# Designing a nanobody against a Pandoraea cupin protein

The surface covered by this nanobody consisted of short stretches of β-strand and their neighbouring loops, with charged, polar and hydrophobic side chains lying close together. It belonged to a cupin domain-containing protein from Pandoraea. All structures and binding effects described here were computed rather than measured, and may be mistaken.

Target sequence, possibly one domain of the protein: MTAPALITFAPAQAGEAIFDHPAQARRLEGNPQRVTRPFYTDALGEFDCGEWTCEPGAWRIAFGPHRQEYFSVIEGRIRISDLDGNASEFGPGDACVIPAGFEGVFEVVEPVRKHFVMFERKAQS

Starting nanobody: DVQLQASGGGSVQAGGSLRLSCVASQNISRLLFLGWYRQVPGSQRERVALIIKTWIKYAGSVEGRFTISRDNAKNSIYLQMNNLKPEDSAVYYCRAADKKVYWGQGTQVTVSS

A model of the two together, with the target as the first chain:
Amino acid sequence: MTAPALITFAPAQAGEAIFDHPAQARRLEGNPQRVTRPFYTDALGEFDCGEWTCEPGAWRIAFGPHRQEYFSVIEGRIRISDLDGNASEFGPGDACVIPAGFEGVFEVVEPVRKHFVMFERKAQS
Amino acid sequence: DVQLQASGGGSVQAGGSLRLSCVASQNISRLLFLGWYRQVPGSQRERVALIIKTWIKYAGSVEGRFTISRDNAKNSIYLQMNNLKPEDSAVYYCRAADKKVYWGQGTQVTVSS
């Protein structure tokens, strides 16, 4: 086809829901179920966005040198700590960027729903 | 508040071993972040080894030579340092954190060639 259409975050445009849990080796508290509802992925798989929900729990995160995430919280509360324990909390209306190379702890304090954009550069020389 | 007391520093020749101990005034099982940091004069404190619940992480320069552990019954955190090198010479600090950060007083480690 010729021209791309807008992709809205309307429920009818969501892809199939993906259910998972943090890997056991990364898990720090609980075993929360996570649900991803993808809305758009570009042709190279570098730009992924959608809606995500998660039960309370905590797990370690380590972003590689080319992976970054923007998110905004719609409901609930997230706490993200670096390796030194410096923490920030995000509730409804708050946004965050997890930059490339970030290591720390991702905690869902209250059942959360967020919109996210994950960017991971893949076409590199 | 949690008070931390570090000990076990000293002088050793390169290739030697030391074991650092850190005794907490309160139960450490509820503290999310436990660790050892070190500082050379004129530099910032750097992370050496961490325990974050079940996750253990080491600085690359010490991985394979140092082992962090905890003994909840003794309210203690340990750093076993093997195959010490002159560049490991520093003041070592234990640290605990959850909502607040608690530092031990330093213990000097000096490694001579």

Residues are numbered sequentially along each chain, not by an antibody scheme. Each candidate carried one substitution in the binder and was compared with the running best. This was initially the starting design, which could not be placed on the target with confidence.

## Position 101 in CDR3

Under the substitution of valine 101 to alanine, predicted binding was better. The binder now settled into a defined position, although Ala101 made no lasting contact with the target. The contacts did not explain the gain, which may have been indirect. This candidate became the running best.

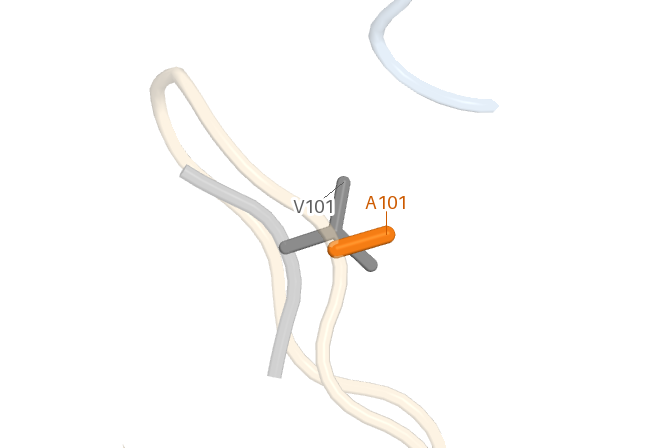
Valine 101 to alanine, with no target residue near enough to draw; close-ups show the old side chain in gray, the new in orange and target residues in blue. Only one of the repeated predictions is pictured each time, with dashes for its possible hydrogen bonds; the discussion ignores those that don't recur across predictions.

## The CDR2 and CDR1 surface

Against the running best, threonine 54 to aspartate in CDR2 likely lost on binding. Thr54 had only grazed the target's Arg27 and Leu28. A negative charge might seem to suit a nearby arginine, but the variant had no reliable placement, and threonine was kept.

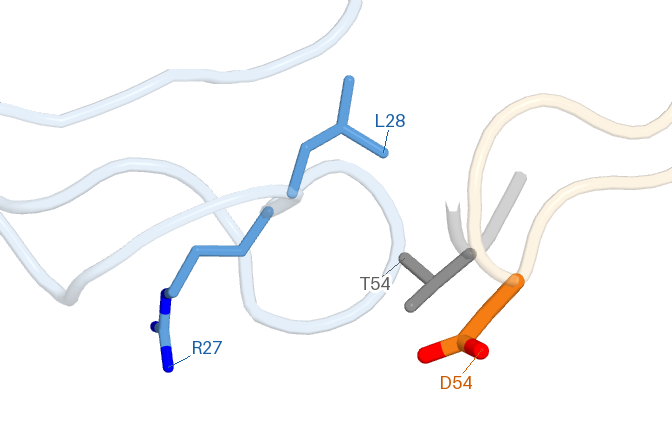
Threonine 54 to aspartate, beside target Arg27 and Leu28.

Here isoleucine 52 to alanine, also in CDR2, lowered predicted binding sharply. Ile52 had rested against the target's Leu83, and with alanine the binding arrangement became uncertain. A lone methyl group probably could not supply that hydrophobic contact. Ile52 stayed.

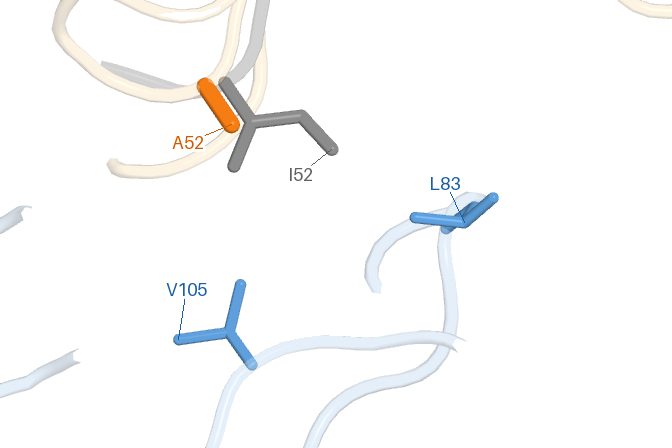
Isoleucine 52 to alanine, with target Leu83 and Val105.

The next change was phenylalanine 33 to tryptophan in CDR1, and the modelled hold on the target was looser. Phe33 had lain across the target's Ser81, Leu83, Asp84 and Gly85. The larger ring may have fitted this stretch poorly, since no dependable complex emerged. It was not adopted.

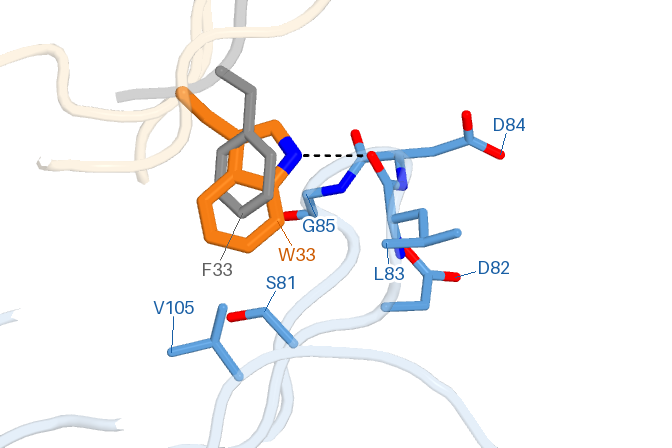
Phenylalanine 33 to tryptophan, with target Ser81 to Gly85 and Val105.

With lysine 53 changed to leucine in CDR2, the binder was predicted to grip far worse. Lys53 had pressed against the target's Leu28 and formed a salt bridge with its Glu29. Leucine offered neither charge nor polarity beside that glutamate, a possible reason why the variant lacked a clear position. Lysine was retained.

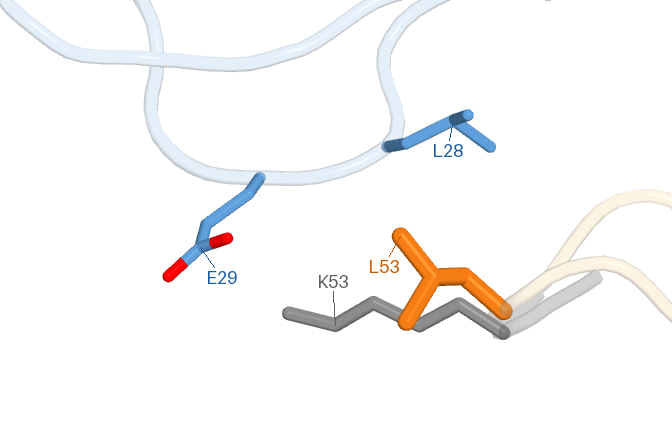
Lysine 53 to leucine, beside target Leu28 and Glu29.

The phenylalanine 33 to asparagine variant showed much poorer computed binding and could not be reliably positioned. A small polar amide was presumably a poor replacement for the nonpolar surface that had covered the target's Ser81 and Leu83 to Gly85. The running best stood.

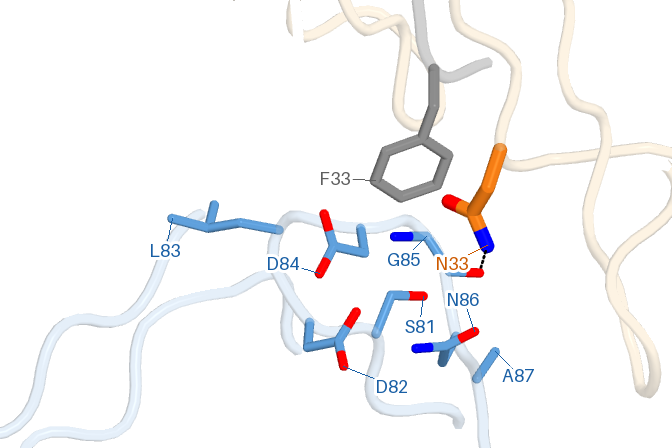
Phenylalanine 33 to asparagine, with target Ser81 to Ala87.

Under threonine 54 to isoleucine, predicted binding was worse. A larger hydrophobic group might have extended the faint contact with the target's Leu28, but the placement of the binder became doubtful instead. The substitution was dropped.

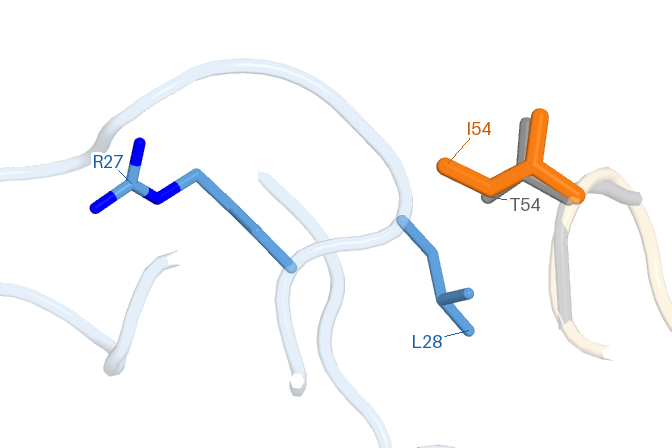
Threonine 54 to isoleucine, beside target Arg27 and Leu28.

Against the running best, threonine 54 to valine likely lost on binding, again without a settled complex. Valine has nearly the shape of threonine but lacks its hydroxyl. Since aspartate and isoleucine also lacked that group, it may have helped to shape CDR2, though the slight target contacts could not establish this. Thr54 remained.

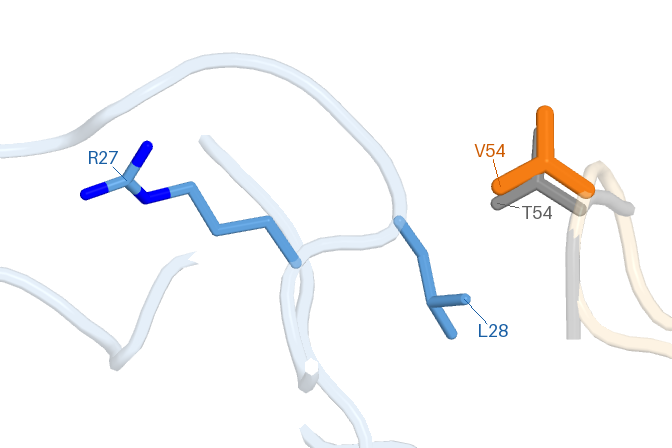
Threonine 54 to valine, beside target Arg27 and Leu28.

Here isoleucine 52 to proline greatly lowered predicted binding and left the arrangement unresolved. Proline restricts the backbone and, like alanine, lacks the reach of isoleucine. Both results suggested that a sizeable hydrophobic side chain was needed against the target's Leu83, and Ile52 was kept.

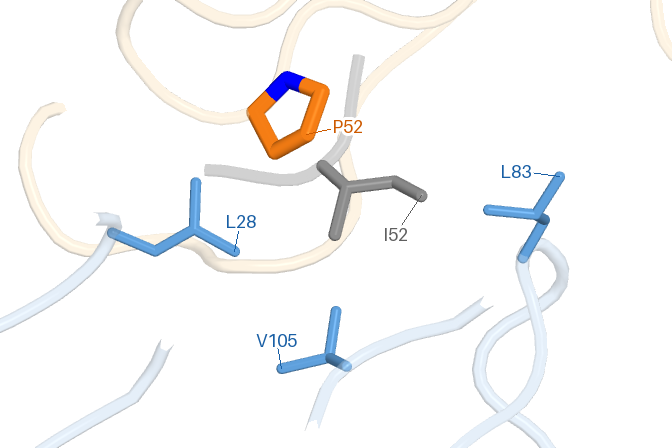
Isoleucine 52 to proline, with target Leu28, Leu83 and Val105.

When lysine 53 was changed to histidine, the modelled hold was neither clearly tighter nor looser. His53 still leaned on the target's Leu28, but the salt bridge to Glu29 disappeared, as did the contact between binder Trp55 and target Gly104. The bridge therefore seemed dispensable. Read alongside leucine, this suggested a need for packing combined with some polarity. Lys53 was carried forward.

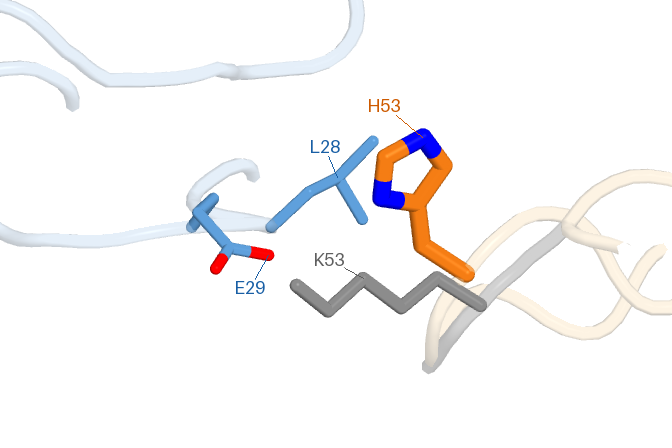
Lysine 53 to histidine, beside target Leu28 and Glu29.

With phenylalanine 33 changed to leucine, the binder was expected to grip far worse, and no trustworthy placement was found. Leucine preserved hydrophobic character, so that property alone was apparently insufficient over the target's Ser81 to Gly85 stretch. Shape probably mattered too. Phe33 stayed in the running best.

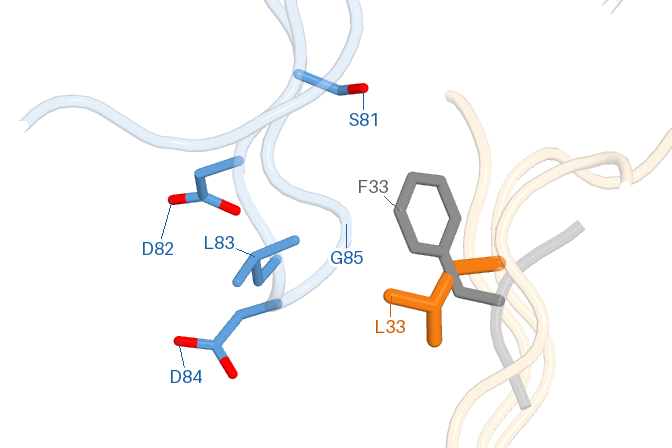
Phenylalanine 33 to leucine, with target Ser81 to Gly85.

## CDR3 and CDR1 at the target's strands

The aspartate 98 to phenylalanine variant, in CDR3, showed poorer predicted binding. Asp98 had merely brushed the target's Gly85, and the variant had no well-defined position. Removing the negative charge was not enough to help, perhaps because a nonpolar ring suited the charged surroundings poorly. It was set aside.

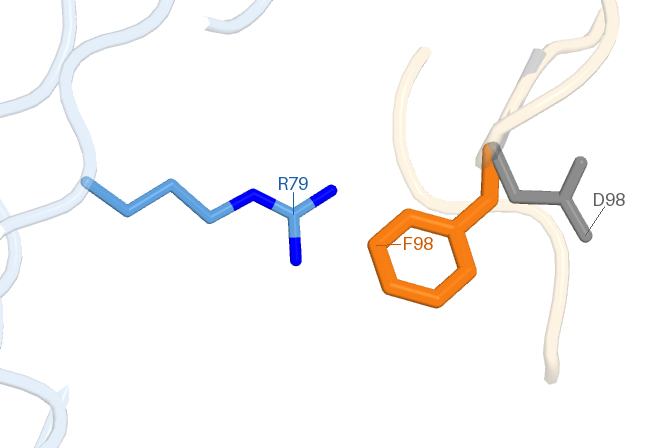
Aspartate 98 to phenylalanine, with the designs superimposed near target Arg79.

Under aspartate 98 to arginine, predicted binding was far better. Where aspartate had made only a glancing contact, Arg98 formed salt bridges with the target's Glu29 and Glu107. These attractions apparently outweighed the like charge of the target's nearby Arg79.

The interface also shifted. Binder Phe33 gave up target Asp84 and gained Val105, while binder Tyr37 came to rest against Asp84. Binder Ile52 moved from Leu83 to Leu28, and Trp55 lost its contact with Gly104. This candidate became the running best.

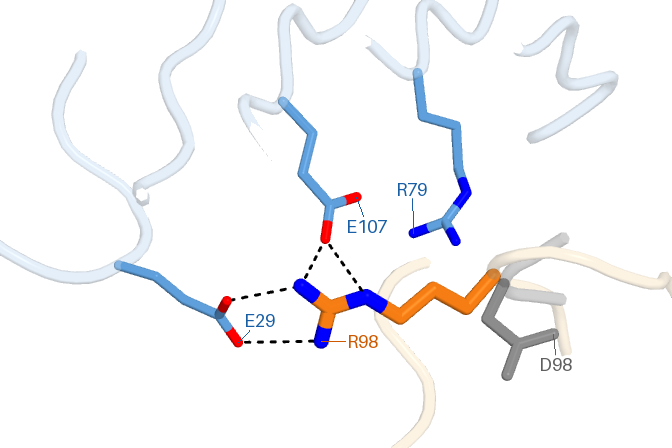
Aspartate 98 to arginine, with the designs superimposed near target Glu29, Arg79 and Glu107.

Against this running best, phenylalanine 33 to isoleucine likely won on binding. Ile33 kept the contacts with the target's Gly85 and Val105 but relinquished Ser81 and Leu83. Binder Ala97 now met Gly85, while binder Lys57 parted from Leu83. A compact, β-branched side chain may have fitted the shifted interface more closely. Leucine had been tried only before Arg98 was present, so the contrast between the isomers could reflect either shape or context. Ile33 was carried forward.

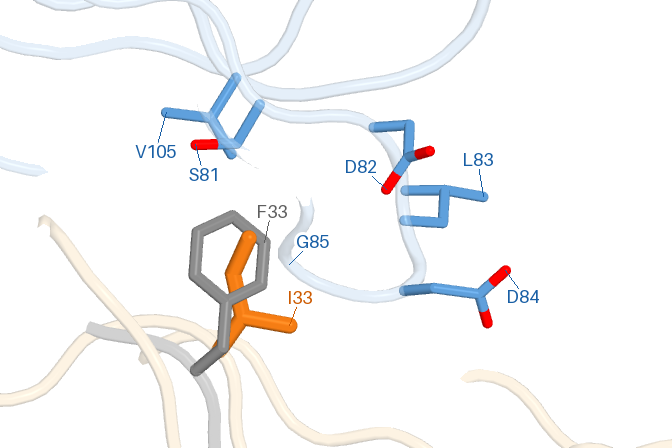
Phenylalanine 33 to isoleucine, with target Ser81 to Gly85 and Val105.

Here arginine 98 to histidine lowered predicted binding steeply. His98 hydrogen-bonded to the target's Arg79, but the salt bridges with Glu29 and Glu107 were gone, and binder Ile33 lost touch with target Val105. The shorter, mostly neutral side chain presumably lacked the reach and charge to engage the glutamates. Arg98 was retained.

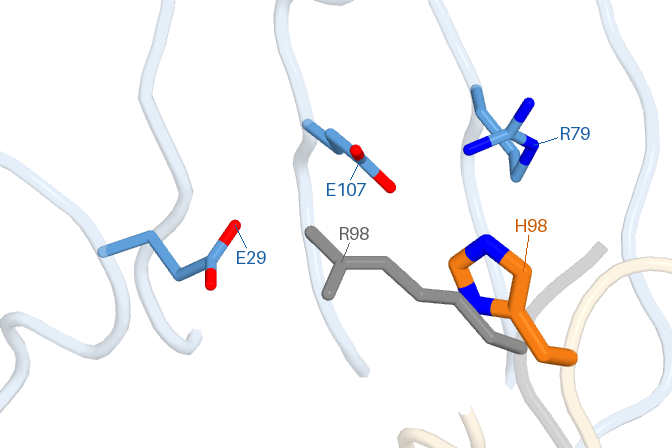
Arginine 98 to histidine, with target Glu29, Arg79 and Glu107.

When serine 29 in the binder's CDR1 was changed to threonine, the modelled hold stayed about the same. Neither side chain made persistent contact with the target, so the extra methyl group probably had little to act on. Serine was kept.

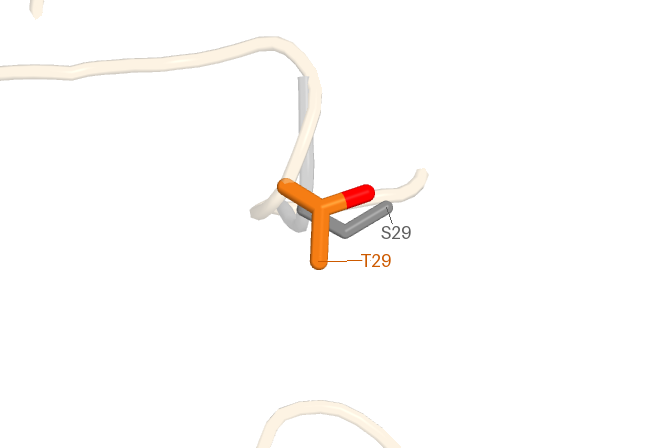
Serine 29 to threonine, with no target residue near enough to draw.

## The interface as a whole

The best design combined valine 101 to alanine, aspartate 98 to arginine and phenylalanine 33 to isoleucine. It was predicted to bind far better than the start, with a confidently modelled interface.

Final nanobody: DVQLQASGGGSVQAGGSLRLSCVASQNISRLLILGWYRQVPGSQRERVALIIKTWIKYAGSVEGRFTISRDNAKNSIYLQMNNLKPEDSAVYYCRAARKKAYWGQGTQVTVSS

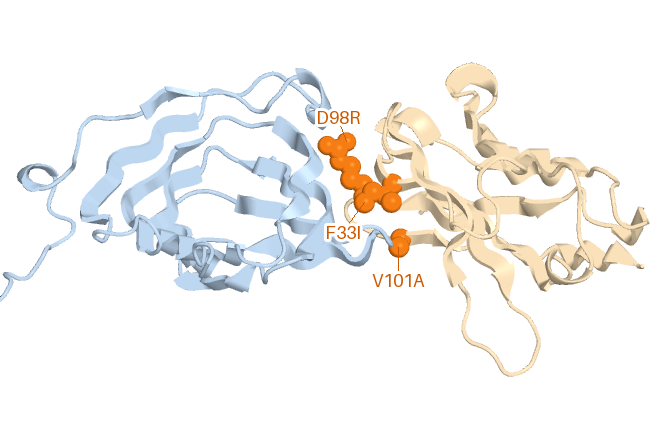
The final complex, with the target in pale blue, the binder in pale orange and side chains differing from the start as orange spheres.

The predictions favored a long, positive side chain at binder position 98, spanning the target's Glu29 and Glu107. They also favored closely fitted hydrophobic groups: Ile33 against Gly85 and Val105, and Ile52 against Leu28 and Val105. Position 53 appeared to need a polar residue able to pack against Leu28, and its salt bridge was absent from the final model. Threonine was preferred at 54, and alanine over valine at 101, for reasons the contacts left open.

Other contacts supported the modelled interface but were never varied. Binder Tyr37, Arg47 and Arg95 surrounded the target's Asp84 with hydrogen bonds and a salt bridge, and Arg95 also bonded to Asn86. Binder Leu50 and Trp55 covered Leu83, with Trp55 also lying against Arg60. Binder Lys57 paired with Glu103, and Lys99 lay against Arg79 despite their like charges.

The predictions argued against aspartate, phenylalanine or histidine at 98, alanine or proline at 52, leucine at 53, and aspartate, isoleucine or valine at 54. They also disfavored tryptophan, asparagine and leucine at 33, at least with Asp98 present. Overall, they favored matching the target's acidic residues with positive or hydrogen-bonding partners and covering its hydrophobic patches with side chains of suitable shape.